# Designing a minibinder against a spider mite tramtrack protein

The target was tramtrack, beta isoform X1, from Tetranychidae, and the sequence used may represent a single domain.

Target sequence: MSSAQAFCLRRNNHSSDMSEHFERMFKEESLVDVTLSCKDGSIRAHKMVLSACSSYFKNIFSKFINPYQYPVVIMKDVPFADLRAIVEFIYRGEVFVPQEQLASVLKSAESLKVKGLSDVNVNKSQLIPRQQQHISGEHSAGQLGANVPLQHISSGVHGQAEFAATQPHNFLLTKQG

Starting binder, 76 residues: SIFSKFNDEELKWFPENLKKIAKKLKKDIGLGKGNIVVFFVIDDDDDDDDDDDLELKNLDKIIKKVLEEVFKKSPQ

Predicted complex (target, then binder):
């Protein structure tokens, strides 16, 4: 009689709802704390979301302890179209790209160590044409993660750019102009 | 290398883009001088060039000049 009753308070669709909220905050630029810049455009985003989905971003953002610094990440070798596709993938878990852009997007995702995309460069047979990716999954609003397109569940294995002790390899740091 | 050198085209667009971004951050968030940190993402297609020190100094000068211009307070 002493076993305390415990009650499970559960939110249905928690993961999908959180994803929708993060995507809405991205589109509204609410609480954004980083700017990603290419030649032809820039995107404001959230360090936490980028870091959860890219070990490259996790590495550079976790090295800054000062919460009042605002990072601007310059991507000289990443086309803006690729950045847009990669950020959409990060926030939504999927993105549709034209066939002619696919190799470029995958190369750019590899440079940014984007989980779920960098592994695809090694194994192109895992790519799914758009029509096959839409097997009723987009109508499963009540099912968390039930709509899983081709992907490997293993955590992404990423070759990080090496940081030389004498010279930064992937970034230049400055505090003030 | 991890550090490909900035070519002439990149040295034209990079300072202009940084200036636009910094002006917008100043307006939208009210950042003080010295709060912006600039990172470069560099493709991993190539190795190791000892000329990187001069390139980094040039980029640092450009960044400092742009940020000083954007965050310059009213002169006294």

The site centered on an exposed target strand running from Tyr70 to Ile74. The binder laid its own strand alongside, pairing backbone to backbone through Asn35, Val37, Phe39 and Val41. Its first helix covered the neighboring surface, from target Lys39 and Lys76 at one end to target Arg44 and Tyr70 at the other.

All structures and effects on binding described here were computed by a prediction model, and none was measured. In each round, a script mutated the running best, which at first was the starting binder.

## The binder's strand and the loop after it

Round 1 tried F40T. Phe40, on the binder's strand, had packed against target Ile74. In the F40T variant, the predicted bond with the target was about as strong as in the running best, and the mutation was not kept. Threonine only grazed Ile74, and as the pose shifted, binder Asp43 lost its contact with target Asp77 and its salt bridge to target Lys107. Threonine suits a strand, and binder Trp13, Phe14 and Val38 also covered Ile74, which may explain why the ring was dispensable.

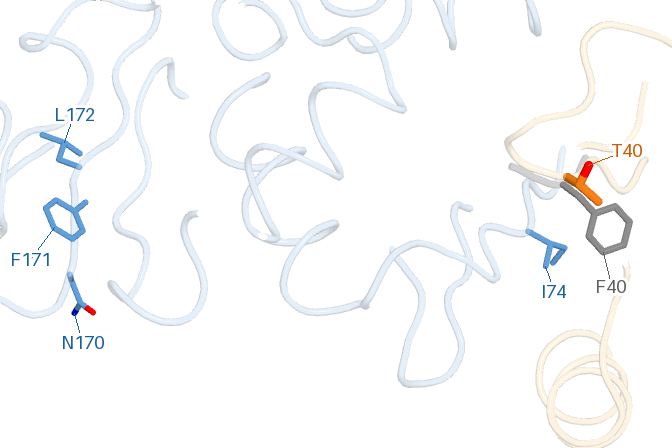
F40T near target Ile74, Asn170, Phe171 and Leu172, with the old side chain in gray, the new one in orange and target residues in blue. These views use one predicted model apiece and draw its polar contacts as dashes; the text follows the consensus of the predictions, so the two can differ.

Round 2 combined V38R+D53L+K64P. Binder Val38 had packed on target Ile74, while Asp53 and Lys64, in the binder's second helix, had no steady target contact. Predicted affinity fell far below that of the running best, and the model could not place the binder with confidence. Arginine brings charge to a hydrophobic contact and proline tends to break a helix, but the blame could not be assigned to any one mutation.

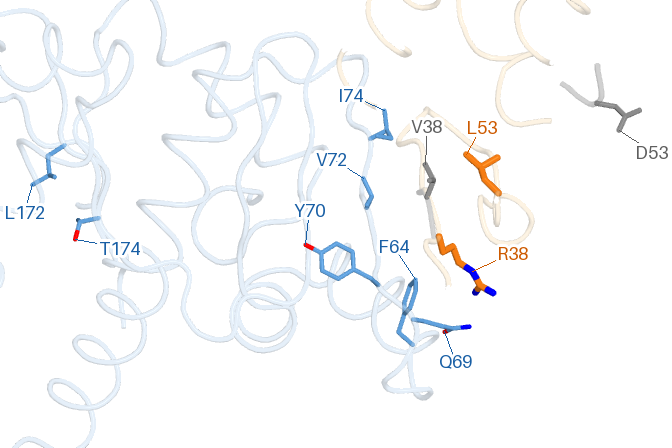
V38R and D53L, with target residues including Tyr70, Val72 and Ile74.

Round 3 tested V37W. Binder Val37 had touched target Phe64 and Gln69, and its backbone had hydrogen-bonded to target Tyr70 and Val72. Per the model, V37W probably impaired recognition severely. No reliable complex emerged, so the cause was uncertain, though tryptophan may be too bulky to let the strands close up here.

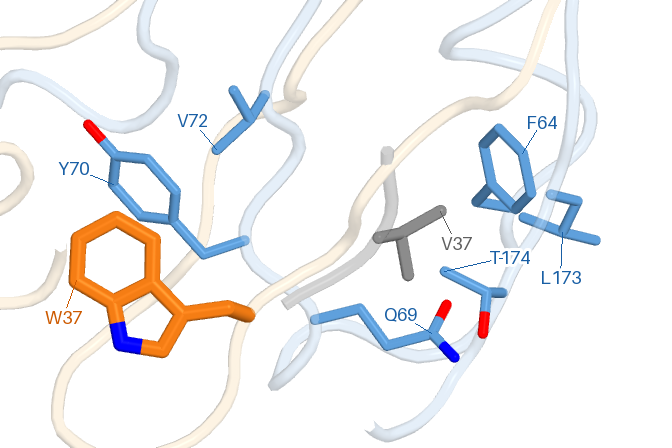
V37W laid onto the earlier design's pose, near target Phe64, Gln69, Tyr70 and Val72.

Round 4 made D43E in the loop after the binder's strand. Asp43 had touched target Asp77, formed a salt bridge with target Lys107 and hydrogen-bonded to target Ser111. The variant was predicted to bind much worse and had no dependable pose. The contacts did not readily explain this: glutamate keeps the charge and adds just one methylene, and the salt bridge had vanished in round 1 at no apparent cost.

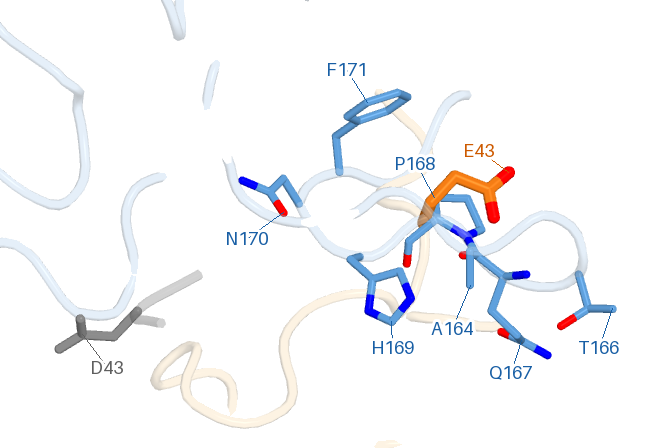
D43E laid onto the earlier design's pose, with target residues including His169, Asn170 and Phe171.

## The first helix and the paired strands

Round 5 introduced I29F at the end of the binder's first helix, where Ile29 had rested on target Tyr70. The computed binding outlook was positive, and I29F became the running best. Phenylalanine kept the Tyr70 contact and also reached target Val32 and Arg44. The pose adjusted, with binder Asn17 trading a hydrogen bond to the backbone of target Lys39 for one to target Ser37, and binder Lys24 easing away from Arg44. The broader ring probably covered this patch more fully, since a flat aromatic face suits both a tyrosine and an arginine.

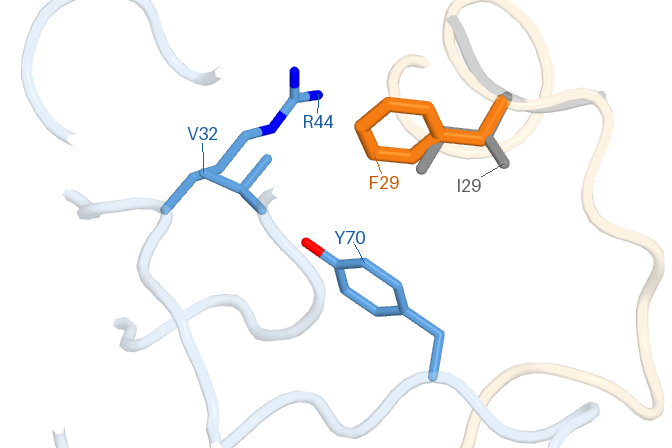
I29F with target Val32, Arg44 and Tyr70.

Round 6 tried V37G, removing the binder side chain that lay against target Phe64 and Gln69. The variant's predicted affinity decreased sharply, and its placement on the target was uncertain. Glycine can still make backbone hydrogen bonds, but it offers little packing and makes a strand more flexible, which this particular design may have been unable to absorb.

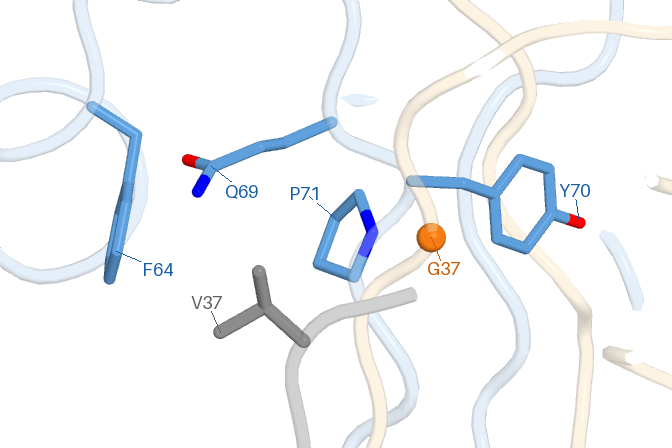
V37G laid onto the earlier design's pose, beside target Phe64, Gln69, Tyr70 and Pro71.

Round 7 brought F6L+I21T+L25Y. Phe6, in the binder's opening loop, had packed on target Lys76. In the helix, Ile21 had touched target Thr35 and Val72, and Leu25 had touched target Tyr70. The modelled bond with the target was far weaker than in the running best.

Each replacement kept its predecessor's partners, but the pose moved. Binder Val38 gained a backbone hydrogen bond with target Leu172, and binder Phe39 reached target Ile65. Meanwhile, the binder lost the contacts from Asn17 to target Ser37, Phe29 to target Arg44 and Val37 to target Phe64. A smaller, polar threonine and a larger tyrosine may have reseated the helix, although no mutation was tested alone.

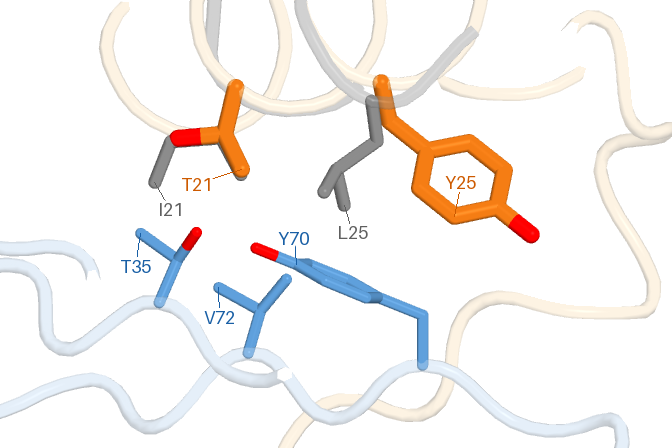
L25Y and I21T with target Thr35, Tyr70 and Val72, the old binder laid onto the new pose.

Round 8 tested I21F+F39V+V41I. Binder Ile21 had sat on target Thr35 and Val72. Binder Phe39 had packed among target Ile60, Phe64, Pro71 and Val73, and binder Val41 against target Tyr56, Met75 and Leu112, both also pairing with the target's backbone. Computed affinity fell steeply, with no convincing pose. All the replacements were hydrophobic, which suggested a problem of shape somewhere among them, perhaps the space left by shrinking Phe39.

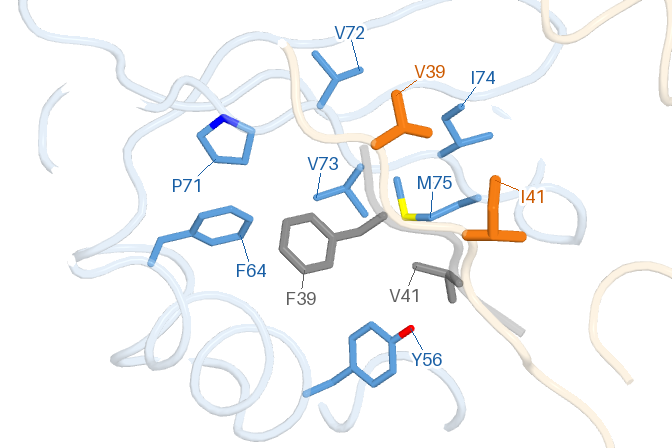
F39V and V41I with target residues including Tyr56, Phe64, Pro71, Val73 and Met75.

Round 9 made F39E alone, changing the binder ring that lay among target Ile60, Phe64, Pro71 and Val73. Per the model, this probably did serious harm to recognition, and the binder found no trustworthy position. Here the loss belonged to a single mutation. The likely reason was that glutamate gave up the ring's packing and put a charge, costly to strip of water, against a nonpolar surface.

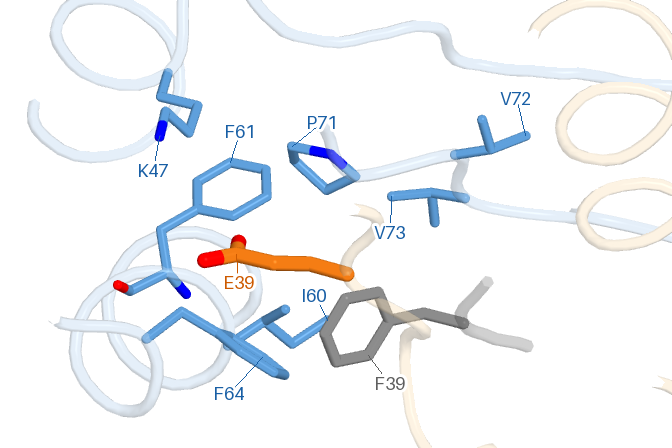
F39E laid onto the earlier design's pose, with target residues including Ile60, Phe64, Pro71 and Val73.

Round 10 combined I21K+F29L+F40P. Binder Ile21 had contacted target Thr35 and Val72, and binder Phe29 had spanned target Val32, Arg44 and Tyr70. Binder Phe40 had packed on target Ile74, with a backbone hydrogen bond to target Tyr56. The variant was predicted to bind far worse, and no well-defined complex formed. Any of the mutations could have contributed: lysine charged a packing position, leucine removed the ring gained in round 5, and proline, unlike the threonine tolerated earlier, distorts a strand.

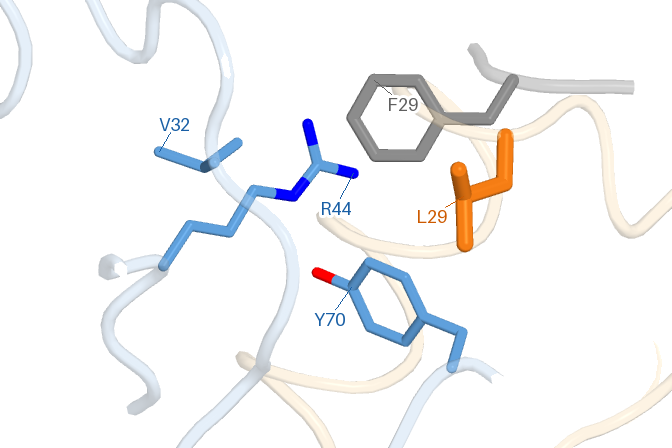
F29L laid onto the earlier design's pose, with target Val32, Arg44 and Tyr70.

## The flanking loops and the central contacts

Round 11 tried N7S in the binder's opening loop, where Asn7 had made no lasting target contact. The computed binding outlook was strongly negative. Serine made no steady contact either, yet the pose shifted, separating binder Asn17 from target Ser37 and binder Val37 from target Phe64. Nothing at position 7 accounted for this, a reason to be cautious about chemical explanations for the other large drops too.

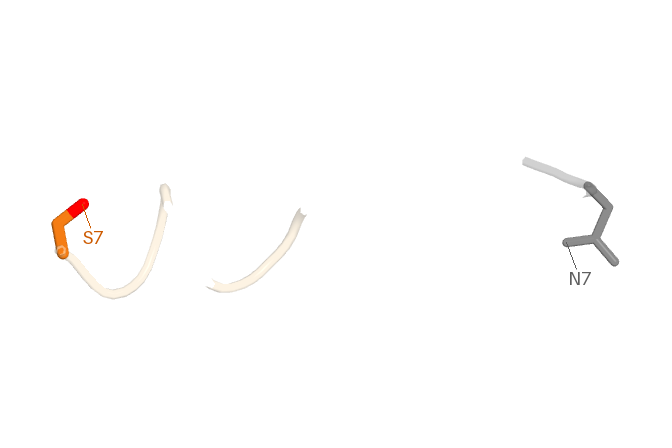
N7S, with the old binder laid onto the new pose and no target residue close enough to be drawn.

Round 12 tested E10L+F29Y+F39Y. Binder Glu10 had packed against target Lys76 and formed a salt bridge with it, while lying near the like charge of target Asp77. Binder Phe29 and Phe39 had occupied the patches around target Tyr70 and Pro71, respectively. Predicted affinity decreased greatly, and the model settled on no clear arrangement. Losing the salt bridge may have outweighed any relief from repulsion, or an added hydroxyl may have fitted poorly, but these effects could not be separated.

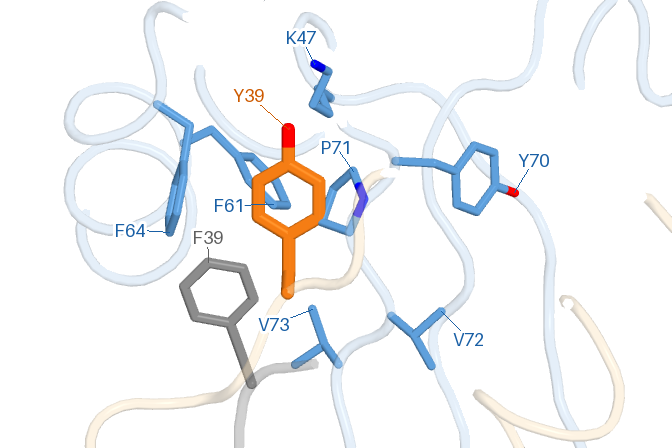
F39Y laid onto the earlier design's pose, with target residues including Phe64, Pro71 and Val73.

Round 13 made K24A+G34R+V37G. Lys24, in the binder's helix, had only brushed target Arg44, and Gly34, in the loop before the strand, had only brushed target Gln69. Binder Val37 had packed on target Phe64 and Gln69 while pairing with target Tyr70 and Val72. The predicted bond with the target was stronger than in the running best, and all three mutations were carried forward alongside I29F.

Ala24 remained marginal, Arg34 made a backbone hydrogen bond to Gln69, and Gly37 kept the strand pairing without valine's packing. In the shifted pose, binder Glu10 packed on target Lys39, and binder Phe39 left target Val73 to lie against target Ile65, Pro71, Phe171 and Leu172. Since V37G alone had fared badly, its effect evidently depended on its companions. Arg34 may have steadied the loop leading into the strand, and Ala24 removed a positive charge near Arg44, but neither could be credited individually.

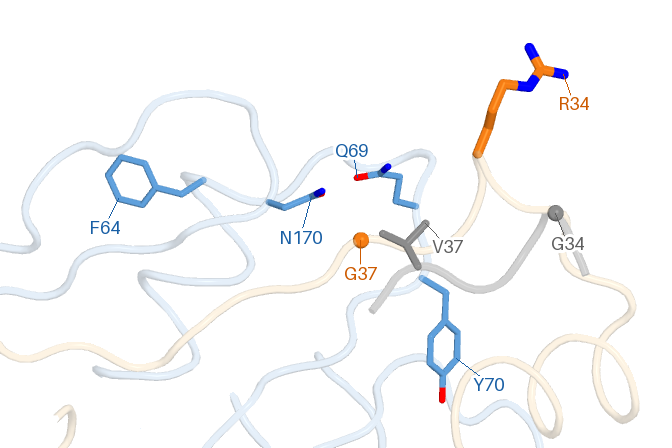
V37G and G34R with target Phe64, Gln69, Tyr70 and Asn170.

Round 14 combined F39E+I42L+D44P. Binder Phe39 had packed on target Ile65, Pro71, Phe171 and Leu172. In the following loop, Ile42 had touched target Leu173, while Asp44 had no steady partner. Predicted affinity fell a long way relative to the running best.

Glu39 kept the backbone pairing but packed only on target Val73. Leu42 left Leu173 and made a backbone hydrogen bond to target Tyr56, and Pro44 stayed clear of the target. Binder Glu10 also lost its packing and salt bridge with target Lys39, and binder Trp13 lost its hydrogen bond to that residue's backbone. Given round 9, F39E was the likeliest cause, though the loop mutations may have contributed.

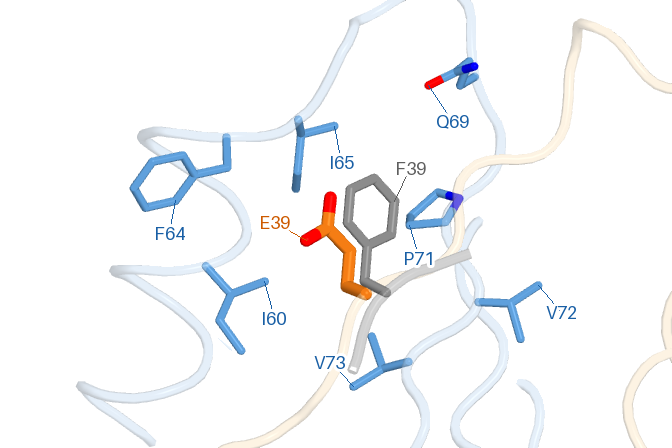
F39E with target residues including Ile65, Pro71, Val72 and Val73.

Round 15 tried F14L+I36L+D60E. Phe14, in the binder's first helix, had packed on target Ile74. Binder Ile36 had lightly touched target Gln69, Tyr70 and Val72, and Asp60, in the second helix, had no steady contact. Per the model, these mutations probably impaired recognition severely.

Leu14 still met Ile74, Leu36 packed on Val72, and Glu60 had no steady partner. As the pose shifted, binder Asn17 gained hydrogen bonds to the backbone of target Cys38 and Lys39, and binder Ile21 reached target Ser42. However, binder Ser4 lost its backbone hydrogen bond to target Asp77, and binder Glu10 lost its hold on Lys39. Those losses may have outweighed the gains, but the contacts did not single out a mutation.

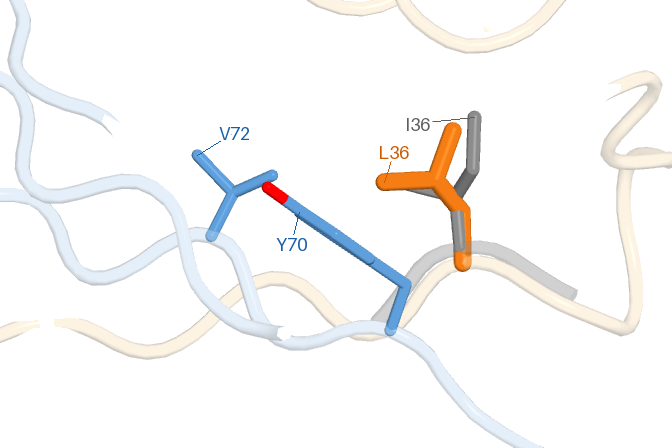
I36L with target Tyr70 and Val72.

## What the target wants

The best design was the round 13 variant, carrying K24A+I29F+G34R+V37G. It had a confidently modelled interface and was predicted to bind far better than the starting binder.

Final binder: SIFSKFNDEELKWFPENLKKIAKALKKDFGLGKRNIGVFFVIDDDDDDDDDDDLELKNLDKIIKKVLEEVFKKSPQ

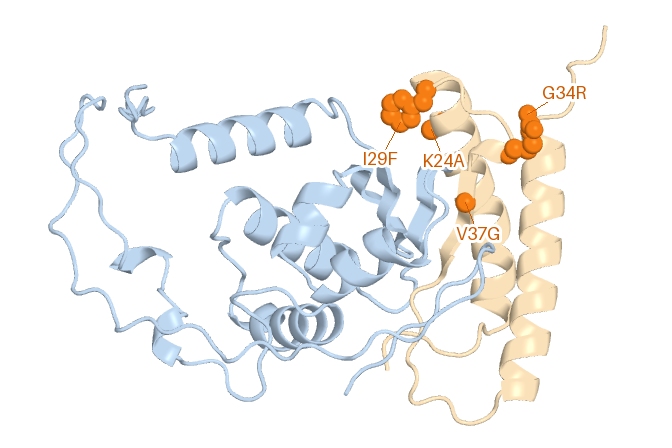
The whole final complex, with the target in pale blue, the binder in pale orange and side chains that differ from the start as orange spheres.

The predictions favored a binder strand paired with target Tyr70, Val72 and Ile74 through positions 35, 37 and 39. The clearest side-chain preferences, each backed by a single mutation, were phenylalanine over glutamate at binder position 39, against the hydrophobic surface around target Pro71, and phenylalanine over isoleucine at 29, across target Val32, Arg44 and Tyr70.

Around these, the favored design kept hydrophobic binder residues at 13, 14 and 38 over target Ile74, at 21 over target Val72, at 25 and 31 over target Tyr70, and at 41 and 42 against target Tyr56 and Leu173. At the edges, binder Glu10 paired with target Lys39 and Lys76, binder Asp28 paired with target Arg44, and binder Ser4 and Asn17 supplied hydrogen bonds. These positions were tested only in combination or not at all, so their individual requirements were less certain. Binder position 40 tolerated threonine.

The predictions argued against charge at binder position 39, tryptophan at 37, and glycine at 37 without the accompanying Ala24 and Arg34. Prolines in the strand or helices, and charges at other packing positions, were suspect but never isolated. Even the mild D43E and N7S were strongly disfavored, so a conservative mutation could not be assumed to preserve the modelled pose.